Nanobody substitutions against an archaeal adenosylmethionine decarboxylase

The target was adenosylmethionine decarboxylase from Archaea: MLNSHGSHILVDYTGFFPSAKDIGQLLLSIMEEAIDNSDARRVHSHVEIFDGVISPPGFAAAVLLDESHLTAHCYSDKGWLAIDCFTCGGTNAESIIDEIHQRLLTLSPEIKLEKRTTASRFLHGGE

The starting binder was a nanobody, numbered sequentially rather than by an antibody scheme: QVQLQESGGGLVQPGGSLRLSCAASGFTLSKGMMSWVRQAPGEGREWVSSIISRTDATYYADSVKGRFTIARDNVKNTLYLLMDSLKSDDTAVYYCARVGPSAEDGPFTYWGQGTQVTVSS

Predicted complex (target, then binder):
Amino acid sequence: MLNSHGSHILVDYTGFFPSAKDIGQLLLSIMEEAIDNSDARRVHSHVEIFDGVISPPGFAAAVLLDESHLTAHCYSDKGWLAIDCFTCGGTNAESIIDEIHQRLLTLSPEIKLEKRTTASRFLHGGE
Amino acid sequence: QVQLQESGGGLVQPGGSLRLSCAASGFTLSKGMMSWVRQAPGEGREWVSSIISRTDATYYADSVKGRFTIARDNVKNTLYLLMDSLKSDDTAVYYCARVGPSAEDGPFTYWGQGTQVTVSS
């Protein structure tokens, strides 16, 4: 059994079609607030908007935390949204993901959570 | 304890204006995300607008952008939706909704009772 010092929650959504051109910036704002409402310290954040010329339309958002991260990737024309939250040192990734989930339901009431996976990270020692 | 009460709906002609209000009690509007969501007869809920607590950044659905304005008054603890250039497609029950930051500031999600907006000639 291995011991763990980190947690990584991955969520996959379909049906994410909020009708807003600046949805990437809104989602980054939601991610920043979820982090700022937690005990984590936000270090940097960025969202890159893809217009469909070189990359499929959508966005990539990332928030760097002290010793952790939170990311989101979206294919806007497909309605696919993937979010991951990697934490260590006691930060509760589940509460961050739960807050984001509730806010997504307000933006896109027909969104469907296809899968939620939790992985132990920083595995060490033991059996 | 935590309550959201909408008001200001009514009957208006196309091209008219209304101001919806959402009075909040049991929490402060300066935390969390506040949203307006609407539901037309026989339809699902449709997100209309949100305001983010930390930045006061505002976001709108494409169908209302340029016509609707979300605003908040922290003194009165009241959320507003100013609706201009109303169309028949805007006919719906309008709800304000709050998604809070944590259980210590109240439950994550609250909905008001709704206020009816009817746009007809």

All structures and effects on binding were computed, not measured.

The first step, S50G in the binder's CDR2, lowered predicted affinity. Ser50 had only grazed the target's Leu107, yet with glycine the binder could not be placed reliably. So small a contact does not explain the loss, though glycine may have loosened the backbone. The starting design remained the parent sequence, the best so far and the basis for the next comparison.

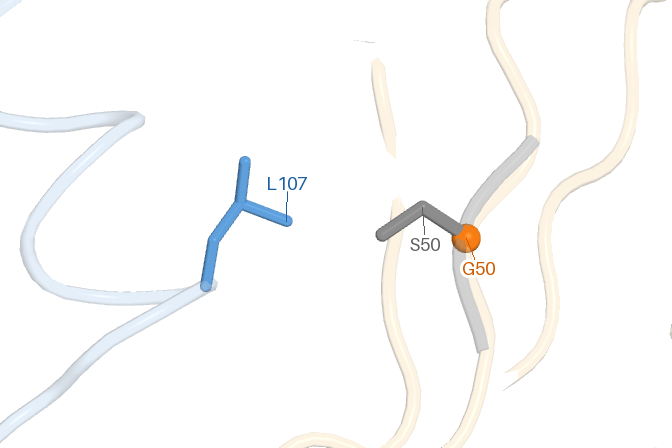
S50G laid onto the earlier pose near target Leu107, with the old side chain in gray, the new in orange and the target in blue. Dashes in these pictures mark polar contacts in a single prediction; a bond that most other predictions lack is treated as absent in the text.

I52R, also in CDR2, was predicted to bind worse. Ile52 had rested against Leu26, Ser29 and Glu33 along a target helix, and the arginine variant had no dependable binding mode. Although Glu33 offered an opposite charge, a long, charged side chain was probably a poor replacement for compact nonpolar packing.

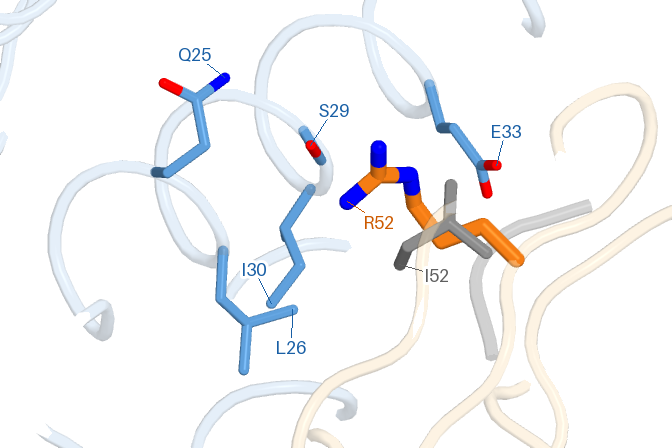
I52R laid onto the earlier pose, with target Leu26, Ser29 and Glu33.

I52N, at the same position, was disfavored by the calculation, and its placement was again uncertain. Asparagine is close to isoleucine in size but is polar. Together, the two substitutions suggested that this spot on the helix preferred a hydrophobic partner, and Ile52 stayed.

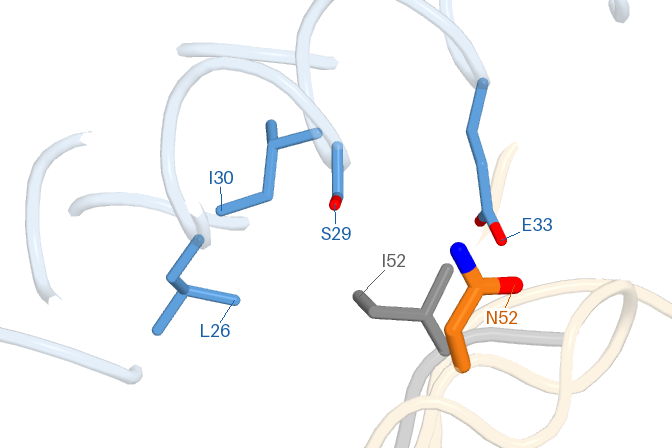
I52N laid onto the earlier pose, with target Leu26, Ser29, Ile30 and Glu33.

With R54K in CDR2, predicted affinity rose. Arg54 had made a backbone hydrogen bond to the target's Glu33 and a salt bridge with its Asp36. Lysine kept the backbone bond and lay against both acidic residues, although this model showed no salt bridge. Its slimmer tip may have fitted the patch better while preserving the positive charge. R54K entered the parent sequence.

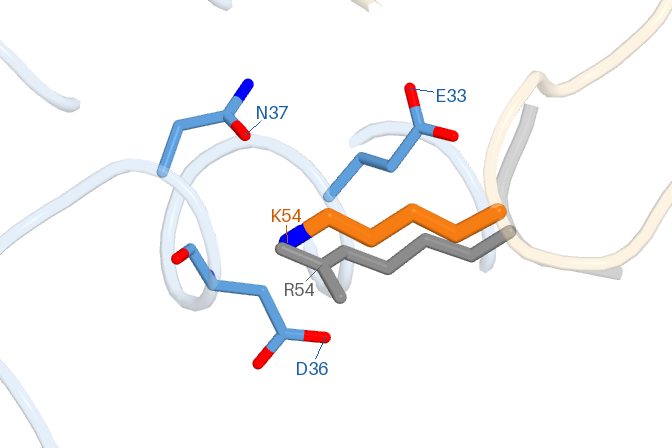
R54K with target Glu33, Asp36 and Asn37.

M33A in CDR1 was computed to be strongly unfavorable. Met33 had packed against the target's Ile30 and Arg103, which belong to separate helical stretches. The alanine variant gave no trustworthy complex, presumably because a methyl group could not fill the space between them.

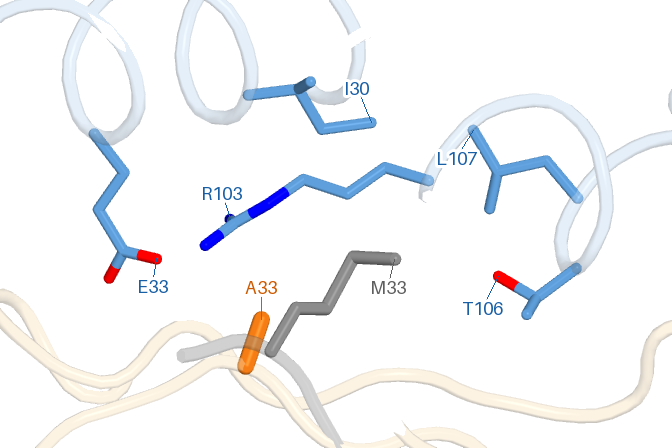
M33A laid onto the earlier pose, with target residues including Ile30 and Arg103.

K54Y was predicted to bind far worse. Lys54 had lain against the target's Glu33 and Asp36, whereas tyrosine left the binder's position unresolved. Arginine and lysine had both been accommodated here, so the likely causes were the loss of positive charge and the rigid bulk of the ring.

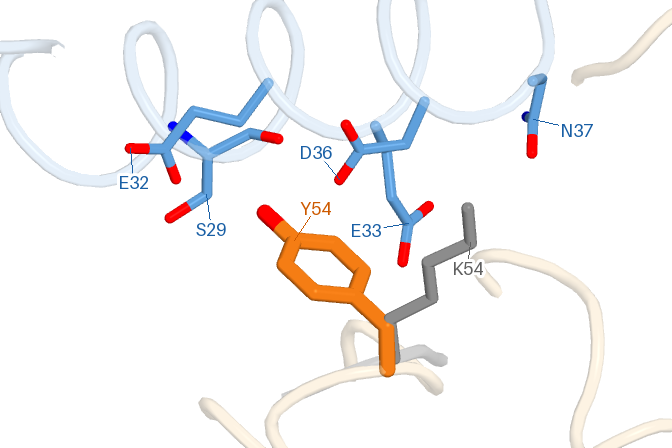
K54Y laid onto the earlier pose, with target Glu32, Glu33 and Asp36.

The calculation favored the next step, T55N in CDR2. Neither threonine nor asparagine touched the target consistently, but elsewhere the binder's Val99 gained a backbone hydrogen bond to target Arg103. Any benefit was therefore probably indirect, perhaps through loop shape. The parent sequence now carried R54K/T55N.

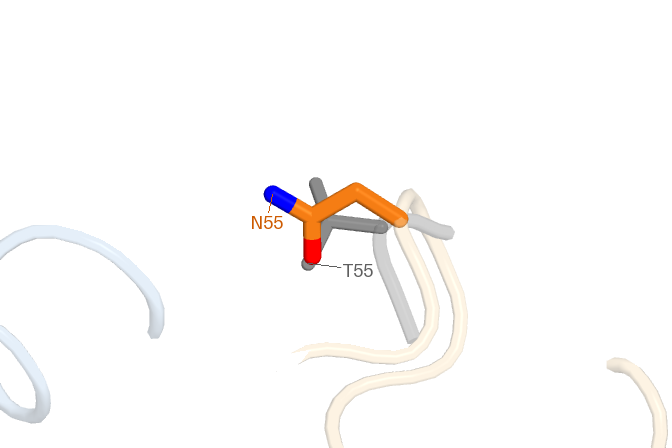
T55N, with no target residue close enough to be drawn.

T109D in CDR3 made predicted affinity fall sharply. Thr109 had been hydrogen-bonded to the target's Gln102 in the starting design, but only brushed it in the parent sequence. With aspartate, no convincing arrangement emerged. Losing so light a contact seemed insufficient as a cause, and the cost of stripping water from a carboxylate beside the target helix may have mattered more.

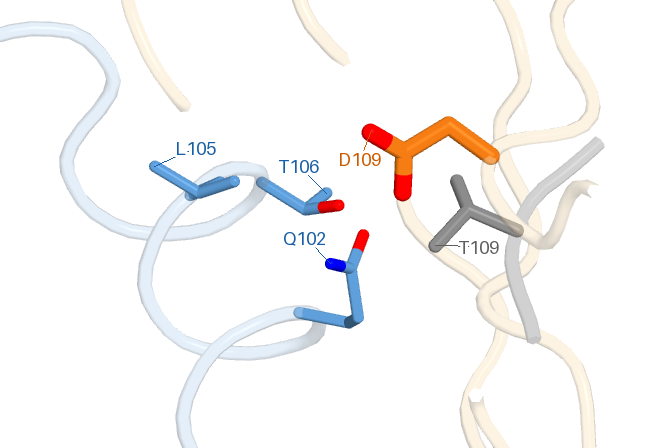
T109D with target Gln102, Leu105 and Thr106.

G32Y in CDR1 was computed to be unfavorable. Gly32 had been in marginal contact with the target's Glu33 and Arg103, and tyrosine found no steady partner despite its size. Packing was also lost between binder Ile52 and target Leu26, and between binder Val99 and target Gln102. The ring apparently disturbed other parts of the interface and gave nothing in return.

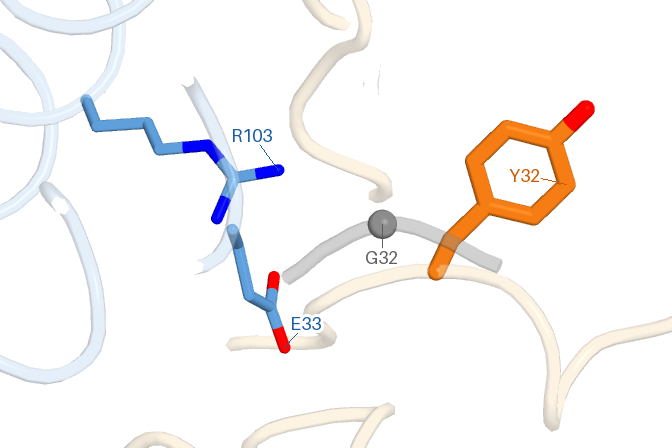
G32Y with target Glu33 and Arg103.

Y59N in CDR2 was heavily disfavored by the calculation. Tyr59 had leaned on the target's Gln25 and Leu26 and formed a hydrogen bond with its Ser29. The variant could not be positioned with confidence. Asparagine can also form hydrogen bonds, but it probably lacked the reach and the broad surface that let tyrosine do both jobs.

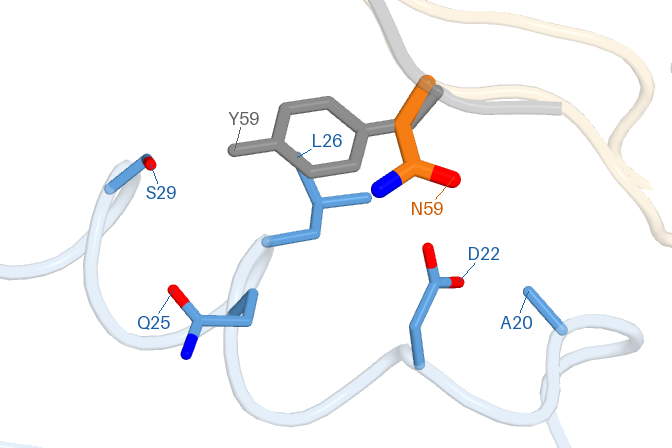
Y59N with target residues including Gln25, Leu26 and Ser29.

V99E in CDR3 left predicted affinity about the same. Val99 had packed against the target's Gln102, Arg103 and Thr106, with a backbone hydrogen bond to Arg103. Glutamate kept only the Arg103 packing and added a hydrogen bond to Thr106, while the binder's Phe108 lost contact with the target's own Glu99. Gains and losses seemed to cancel, and the parent sequence kept valine.

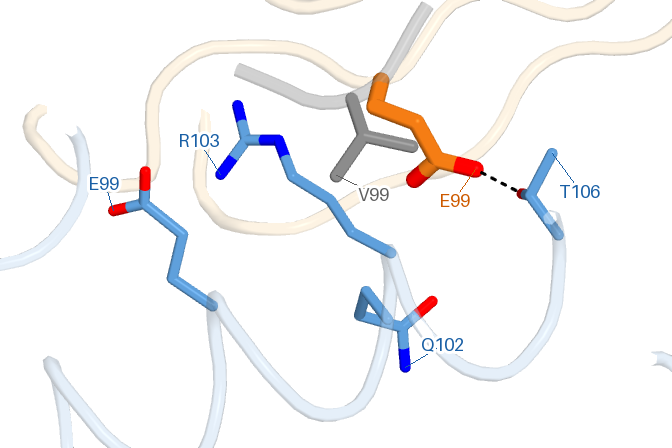
Binder substitution V99E with target Gln102, Arg103 and Thr106.

T109I was predicted to bind better. Where threonine had skimmed the target's Gln102, isoleucine settled against its Thr106. The binder's Ser35 also gained a hydrogen bond to Thr106, although the backbone bond from Val99 to target Arg103 disappeared. Isoleucine thus ranked above threonine, and threonine far above aspartate, consistent with a site that rewarded nonpolar surface. The parent sequence became R54K/T55N/T109I.

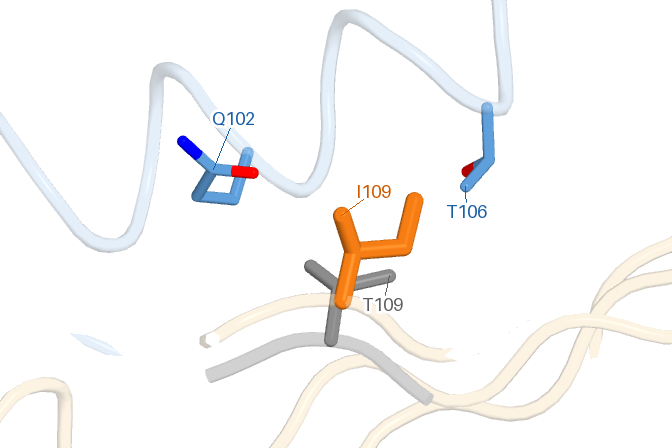
T109I with target Gln102 and Thr106.

With M33G, predicted affinity fell steeply. Methionine's packing against the target's Ile30 and Arg103 gave way to faint contacts with Glu33 and Arg103. The hydrogen bond from binder Ser35 to target Thr106 was lost, as was a salt bridge from binder Lys65 to target Asp22. These wider losses suggested that Met33 helped to seat the whole binder.

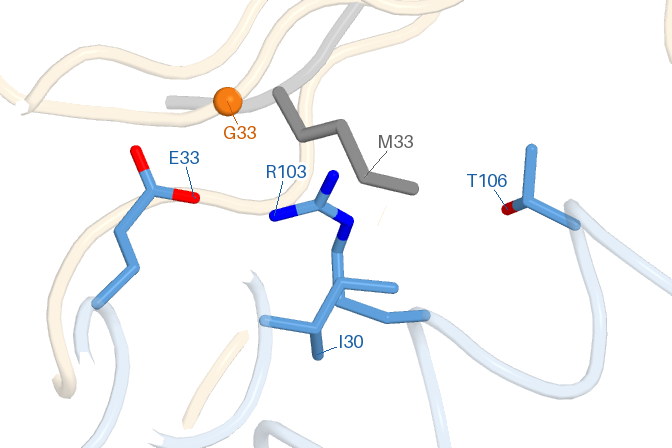
M33G with target Ile30, Glu33, Arg103 and Thr106.

M33Q was disfavored by the calculation, though the drop was smaller than with alanine or glycine. Glutamine still lay against the target's Arg103 and made hydrogen bonds to Arg103 and Thr106, but it lacked methionine's contact with Ile30. A side chain of similar length seemed to preserve part of the role, while the new polar bonds did not repay the lost hydrophobic packing. Met33 was retained.

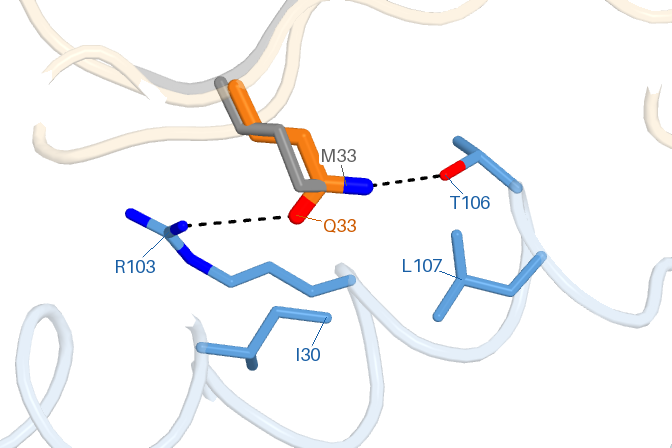
M33Q with target Ile30, Arg103, Thr106 and Leu107.

S35W in CDR1 was predicted to bind much worse. Ser35 had been hydrogen-bonded to the target's Thr106, and the tryptophan variant yielded no well-defined complex. The substitution removed the hydroxyl group and probably demanded far more room than the site offered.

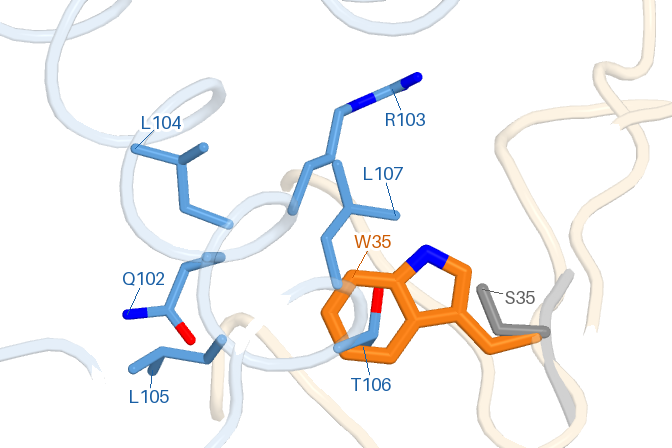
S35W laid onto the earlier pose, with target residues Gln102 through Leu107.

The best design overall was R54K/T55N/T109I, which was predicted to bind far better than the start, with moderate confidence in its modelled interface: QVQLQESGGGLVQPGGSLRLSCAASGFTLSKGMMSWVRQAPGEGREWVSSIISKNDATYYADSVKGRFTIARDNVKNTLYLLMDSLKSDDTAVYYCARVGPSAEDGPFIYWGQGTQVTVSS

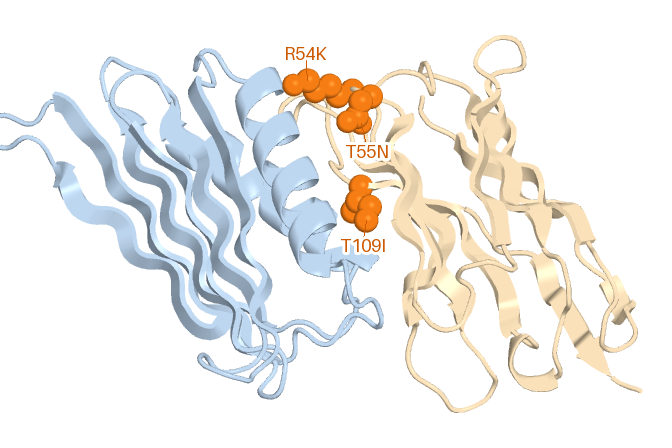
The whole final complex, with the target in pale blue, the binder in pale orange and the side chains of R54K/T55N/T109I as orange spheres.

On this target, the predictions favored a binder that covered two helical stretches with nonpolar side chains. Met33 spanned target Ile30 and Arg103, and appeared to need both length and hydrophobicity. On the helix bearing target Leu26 and Ser29, the preferred binder residues were an aliphatic Ile52 and an aromatic, hydrogen-bonding Tyr59. On the other helix, target Thr106 was best met by a hydrophobic Ile109 and a small, polar Ser35, while binder position 99 accepted valine or glutamate.

Beside the target's acidic Glu33 and Asp36, the predictions favored a positive residue at binder position 54, with lysine ahead of arginine. In the final model Lys54 formed a salt bridge with Asp36, although it also lay near the like charge of target Arg42. Asn55 was preferred without a steady contact of its own. The binder's Arg45, Trp47, Ser53, Asp62, Lys65, Phe108 and Trp111 also touched the target, but they were never varied, so their importance remained untested.

The calculation disfavored shortening Met33 or Tyr59, polar replacements at binder positions 33 and 52, aspartate at 109, glycine at 50, and large aromatic rings at 32, 35 and 54.